# Substitutions in a minibinder against the thioesterase YigI

The target is the medium/long-chain acyl-CoA thioesterase YigI from Sphingomonadales.

Target sequence: MPNSRFDSAEASLAYMRKVAVKGSGFTNWLDVEPLRVWEGISELRLKLRPEMTQHHGFAHGAIVGLMADNACAWAGASTVGDVVTGSYTINFLRPAQGKSLYAKGEVIKPGKRQVVVRADVWAESEDADPIHVATAQATIIPTGLSR

Starting binder: SLLDIVDALPLSEEDRESLEVAARLFDEYFRKKGIDPDSPEARREFENFVFQYLSAKKNSSSQ

A model of the two together, with the target as the first chain:
């Protein structure tokens, strides 16, 4: 069982920010903010830019999908280190109306060669409860890079 | 261009619009990093994103 070398959620978060930058510059460039990455849990947020939304303020499905994919990957990485996404399935539940997207990932089944995770995405607004806009499951694969 | 990759695919209107936005965002990202968006490496990275997104949606309907 790979373990985190981290003494705290803050240390894990700092490490995951470093790894995410190395693993995907595009995600970091979009300013996807990791909020928590600890013990098989990930939480992340993306402030929606106008170009990420349709005329009615709904986030495009590819942006919602990006959040789900990263939530799965980061949850898995918190248990096994550097990872890639093997495969994932996403279901879109409701239009993503809001000013930000929040995603939470969770390891369902740990493992050394693959990790099974789930993720959920919500659209957030100041004046209303978050809208559950997508749910996903993924297989996350440890890369075996530098230990 | 990365839009050419999207143009070549048989997509619903919703998916086409969504992936065109993604293509523009990736193009901007590569240019800011000093990477030619038409380079094989840049195109492969964007193609992987497109494949992951479409595959994930397709697999969900078979569950």

All structures here are computer models, and every effect on binding is estimated from them without experimental testing.

## The aromatic patches and the strand edge

The first mutant combines L25Y in helix 2 with E45D and K57I in helix 3, and is predicted to be severely damaging. No reliable binding mode emerges. Binder Leu25 originally nestles among target Phe26, Trp29 and Leu30, while Glu45 grazes that Phe26 and Lys57 leans on target Phe92. Tyrosine may be too bulky for the leucine's niche, though any of the three could be responsible.

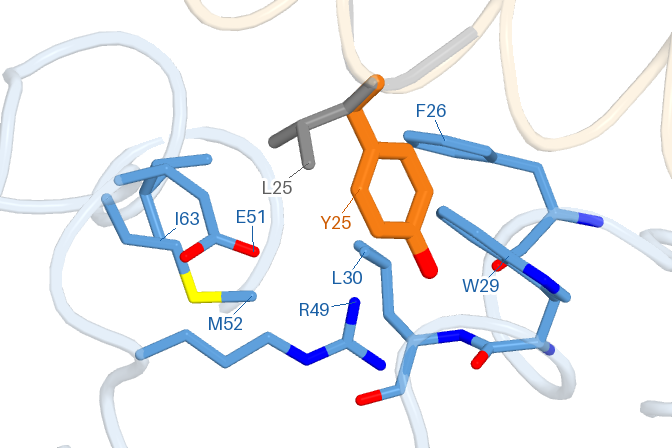
L25Y overlaid on the earlier pose near target Phe26, Trp29 and Leu30, with the old side chain gray, the new one orange and target residues blue. Throughout, dashed lines are the polar contacts of just the one model drawn; the text follows the consensus of the predictions, so the two can differ.

Y53F is predicted to be tolerated, with no real change. Either ring on helix 3 covers target Gly61, Ala62 and Phe92, so the hydroxyl appears dispensable. The starting sequence remains the best design so far.

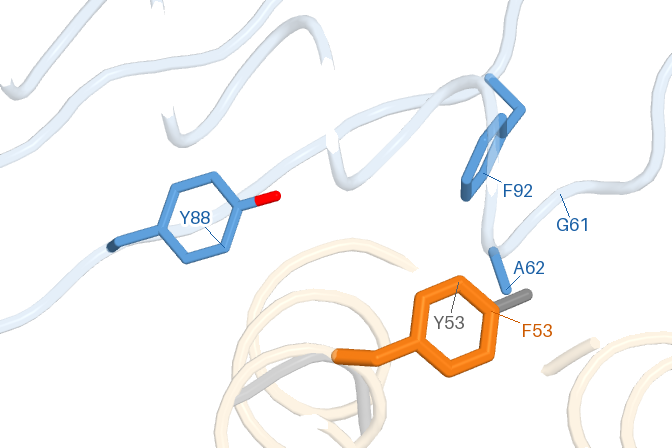
Y53F beside target Gly61, Ala62 and Phe92.

Together, A8S, Q52R and K57R are predicted to be neutral, and none is kept. Position 8 in helix 1 has no consistent partner, and Arg57 still rests on target Phe92. Arg52 trades glutamine's packing on target Tyr88 for a salt bridge with Asp69 and a hydrogen bond to Thr85. New polar contacts evidently don't guarantee a net gain.

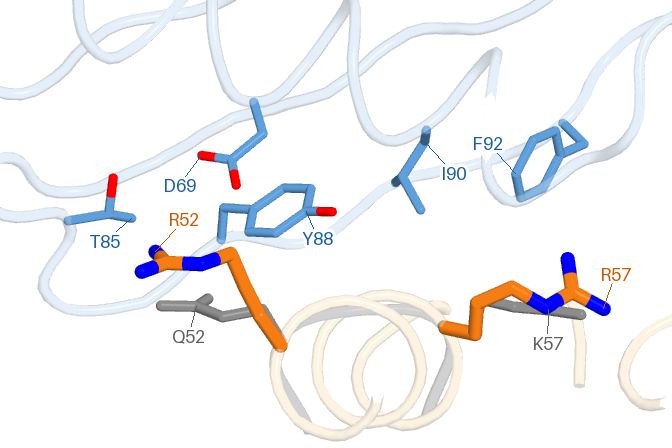
Q52R and K57R with target Asp69, Thr85, Tyr88 and Phe92.

Pairing E45F with A56Y is predicted to be highly damaging. The binder can no longer be placed with confidence. Its Ala56 normally sits against the target strand at Tyr88, Thr89 and Ile90, close enough for a backbone-to-backbone hydrogen bond with Ile90. A tyrosine probably cannot fit there, although E45F may contribute.

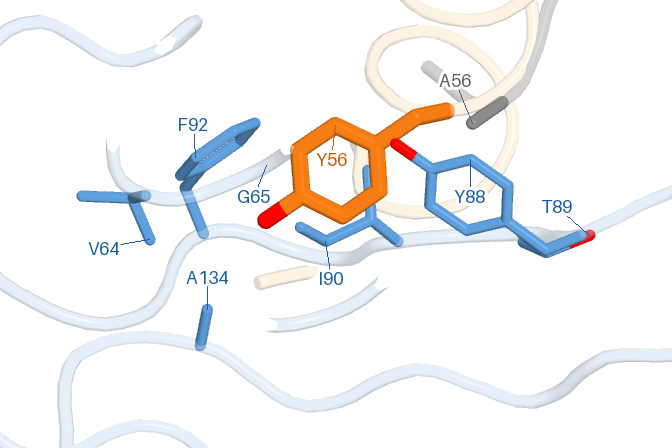
A56Y superimposed on the earlier pose at target Tyr88, Thr89 and Ile90.

A56S alone is predicted to be damaging. Serine keeps the backbone bond and the contact with target Tyr88, but stops packing against Thr89 and Ile90. Elsewhere, binder Tyr29 and Ser60 lose hydrogen bonds to the target backbone, and Tyr53 leaves target Phe92. This spot seems to prefer a side chain that is both small and nonpolar.

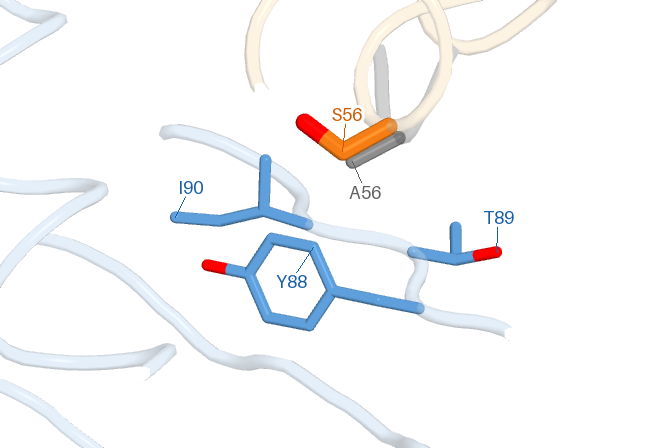
A56S facing target Tyr88, Thr89 and Ile90.

## His60 and the acidic residues

For V21R in helix 2, the prediction is strongly damaging. Valine lies against target His60, whereas the arginine mutant yields no dependable complex. A long, charged side chain is presumably hard to accommodate beside this loop.

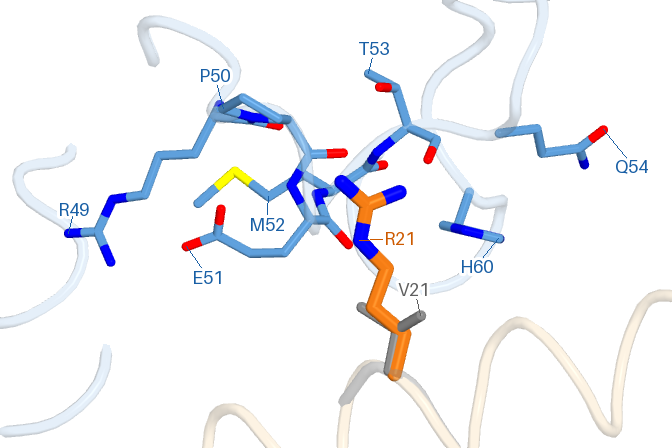
V21R laid over the earlier pose near target Glu51, Met52 and His60.

The combination of E28K and Q52K is predicted to be advantageous, and becomes the best design so far. Lys28 in helix 2 preserves the contact with target Trp29 while removing a negative charge near Glu51. Lys52 forms a salt bridge with target Asp69 and a hydrogen bond to Thr85 and, unlike the earlier arginine, stays against Tyr88. Binder Asn59 also gains a hydrogen bond to the Tyr88 backbone. Both substitutions plausibly suit their acidic neighbors, but their contributions can't be separated.

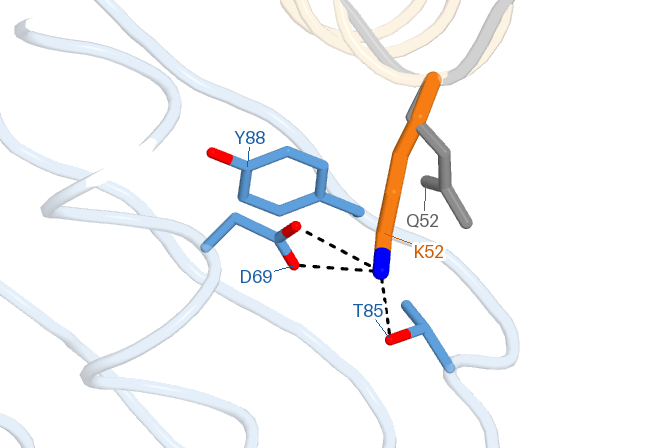
Q52K among target Asp69, Thr85 and Tyr88.

## Around target Phe26 and Trp29

The next mutant carries F26Y, K28F and K32M, all in helix 2, and is predicted to be very damaging. Beforehand, binder Phe26 meets the target's own Phe26, Lys28 lies along target Trp29, and Lys32 just brushes that ring. With no trustworthy pose afterward, the contacts can't identify the cause.

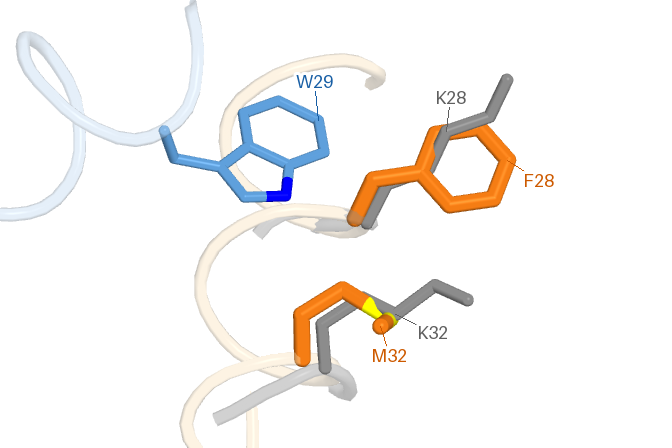
K32M and K28F overlaid on the earlier pose beside target Trp29.

Introducing L25F, K28H and E45K is predicted to be severely damaging, and leaves the binding mode unresolved. In the best design so far, Leu25 touches target Phe26, Trp29 and Glu51. Both aromatic replacements at 25 accompany a lost pose, which suggests limited room, but neither is tested alone.

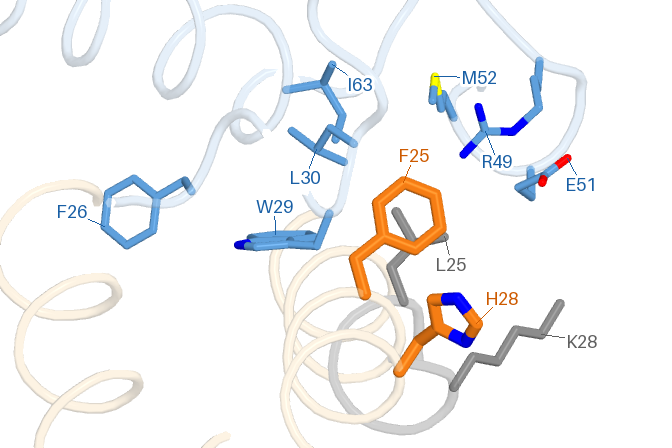
L25F and K28H near target Phe26, Trp29 and Glu51.

With Y29F and K52S, the expected effect is strongly damaging. Binder Phe29 still covers target Gly25, Phe26 and Trp29, but lacks tyrosine's hydrogen bond to the Phe26 backbone. Ser52 scarcely reaches the target, giving up the Asp69 salt bridge and the Thr85 hydrogen bond. The lost polar contacts are a likely cause, with each position's share unknown.

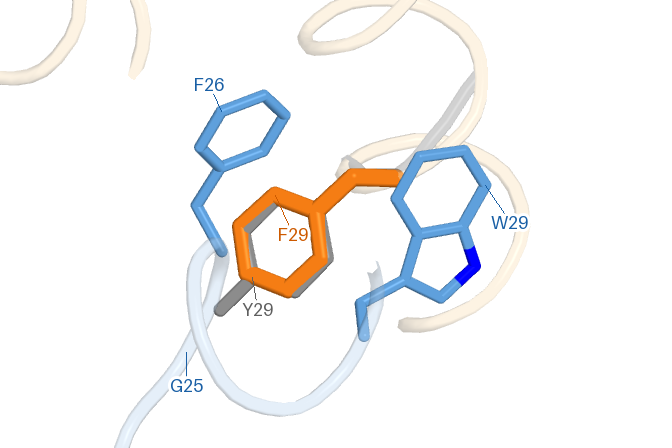
Y29F against target Gly25, Phe26 and Trp29.

F26Y, Y53F and S60G together are predicted to be advantageous, and all three are carried forward. Binder Tyr26 still meets target Phe26, and Phe53 keeps target Gly61, Ala62 and Phe92. Gly60, late in helix 3, loses serine's hydrogen bond to the backbone of target Ile90 and only skims the strand. These contacts don't explain the gain. Since Y53F alone is neutral in the starting design, the other substitutions or the combination may be responsible.

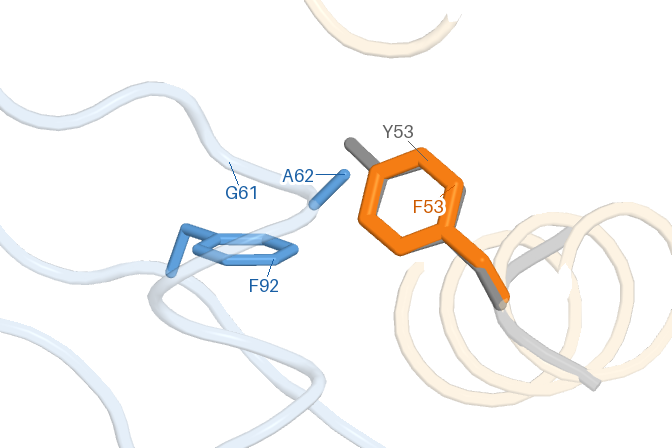
Y53F in the triple mutant, with target Gly61, Ala62 and Phe92.

## Along the strand and the His60 loop

A mutant with E17D, K52Y and K57R is predicted to be highly damaging, and has no convincing docked arrangement. Beforehand, Glu17 in helix 2 only grazes target Gln54 and His60, and Lys57 rests on Phe92. Because K57R also appears in a tolerated mutant, suspicion falls mainly on Tyr52, which cannot replace lysine's salt bridge to target Asp69.

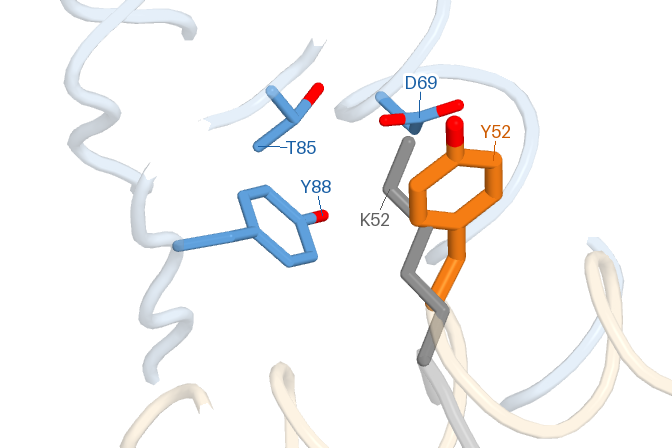
K52Y beside target Asp69, Thr85 and Tyr88.

At the end of helix 3, S62Y is predicted to be very damaging. Serine has no stable partner, whereas tyrosine reaches target Gly61 and Phe92. Meanwhile, binder Lys57 gains backbone hydrogen bonds with target Tyr88 and Ile90, Lys52 loses Thr85, and Phe53 loses Phe92. The new ring seems to shift the helix along the strand at the expense of more useful contacts.

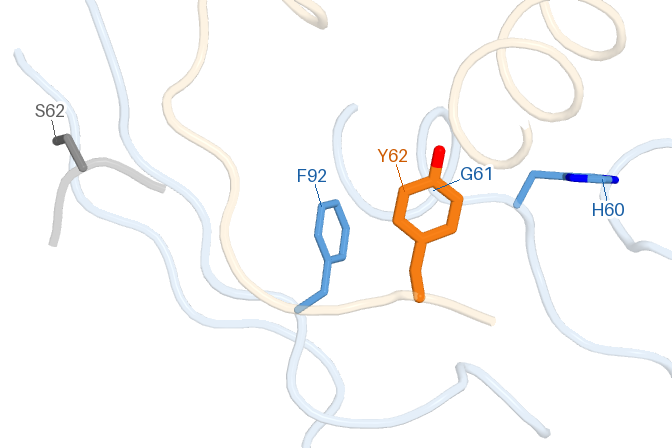
S62Y near target His60, Gly61 and Phe92, with the old binder laid onto the new pose.

V21A is predicted to be advantageous and joins the best design so far. Alanine touches target His60 just as valine does, so no new partner accounts for the gain. Taken with the arginine result, it suggests that helix 2 settles against this loop more easily with less bulk.

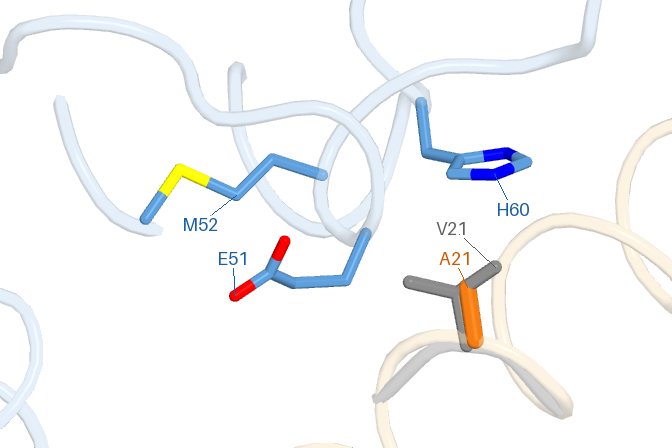
V21A alongside target Glu51, Met52 and His60.

The predicted effect of K57Q is damaging. Lysine's contact with target Phe92 disappears, and glutamine instead lies on Thr89 and makes backbone hydrogen bonds with Tyr88 and Ile90. Binder Lys52 also loses its hold on target Thr85 and Tyr88. The pattern resembles S62Y, hinting at a similar slip of helix 3.

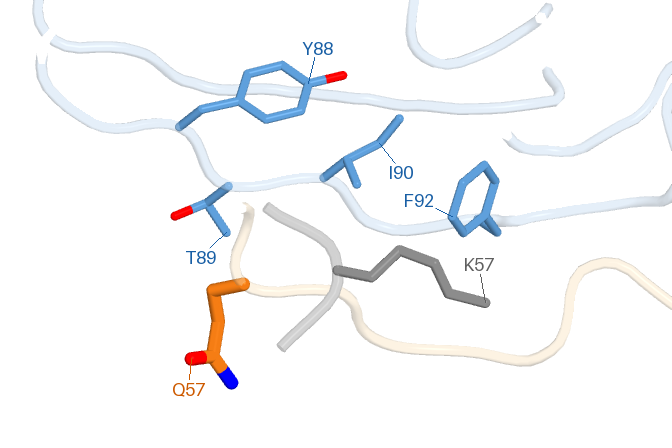
K57Q with target Tyr88, Thr89, Ile90 and Phe92.

## The target helices bearing Leu66 and Trp29

Combining F49H and K52I in helix 3 is predicted to be severely damaging. Phe49 spans target Ala62 and Leu66, while the more polar histidine retains only Leu66. Ile52 keeps target Tyr88 but loses Asp69 and Thr85. Reduced hydrophobic coverage and the missing charge pair could both matter.

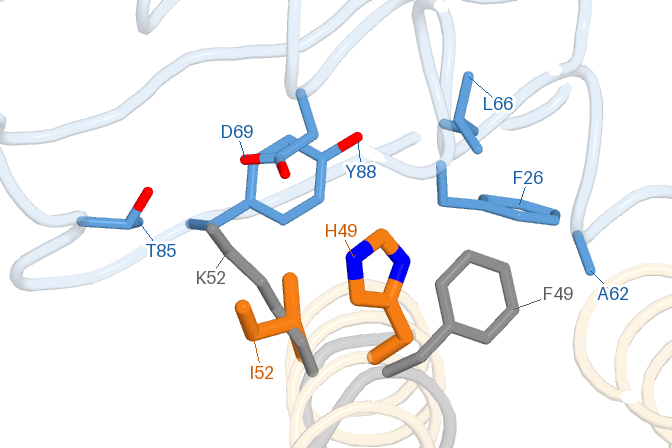
K52I and F49H facing target Ala62, Leu66, Asp69 and Tyr88.

K28G with Q63S is predicted to be tolerated, making little difference, and is not adopted. Gly28 retains only a trace of lysine's contact with target Trp29, and terminal residue 63 has no lasting contact either way. The lysine at 28 therefore looks dispensable, and any benefit of E28K may come from removing the glutamate.

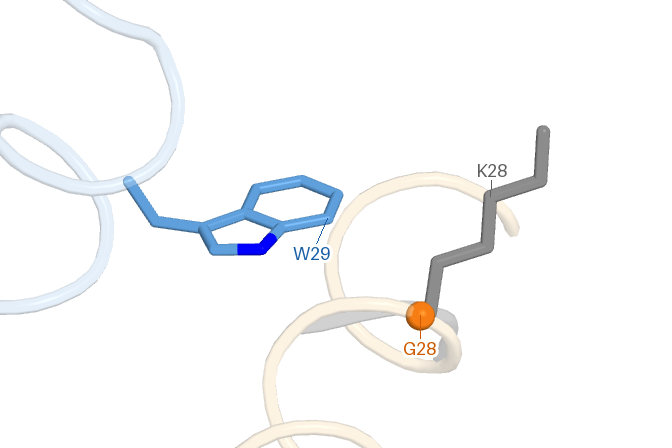
K28G next to target Trp29.

## What YigI wants from a binder

The best design overall carries V21A, F26Y, E28K, Q52K, Y53F and S60G. It is predicted to bind far better than the starting design, with a confidently modeled interface.

Final sequence: SLLDIVDALPLSEEDRESLEAAARLYDKYFRKKGIDPDSPEARREFENFVFKFLSAKKNGSSQ

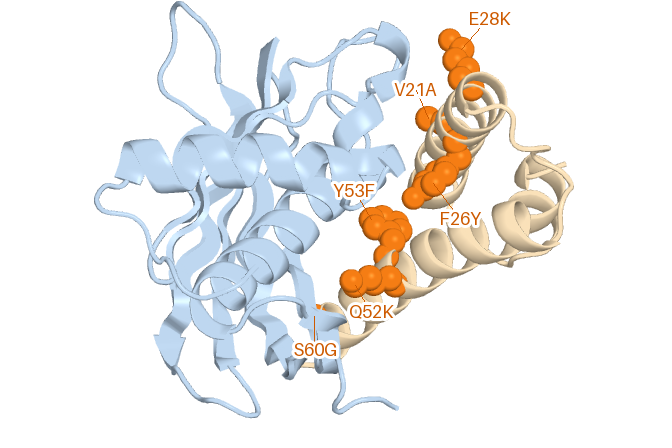
The final complex, with the target pale blue, the binder pale orange and the substituted side chains as orange spheres.

On binder helix 3, the predictions favor lysine at 52, which pairs with target Asp69 while engaging Thr85 and Tyr88. They favor hydrophobic rings at 49 and 53, covering target Gly61, Ala62, Leu66 and Phe92, and alanine at 56, where the two backbones meet. Lys57 rests on target Phe92, and Asn59 hydrogen-bonds to the strand.

On helix 2, the favored arrangement has Ser18 bonding to the backbone of target Gly61 and Ala62, and a small residue at 21 beside His60. Leucine at 25 and aromatic rings at 26 and 29 cover the patch around target Phe26 and Trp29. Position 28 seems permissive, though an acid there faces target Glu51.

The predictions argue against a long, charged residue at 21, serine at 56, glutamine at 57 and tyrosine at 62. Less directly, through combined substitutions, they disfavor aromatics at 25 or 56 and uncharged residues at 52. They also suggest judging any new contact by what happens across the rest of the interface, since a local gain can come with larger losses elsewhere.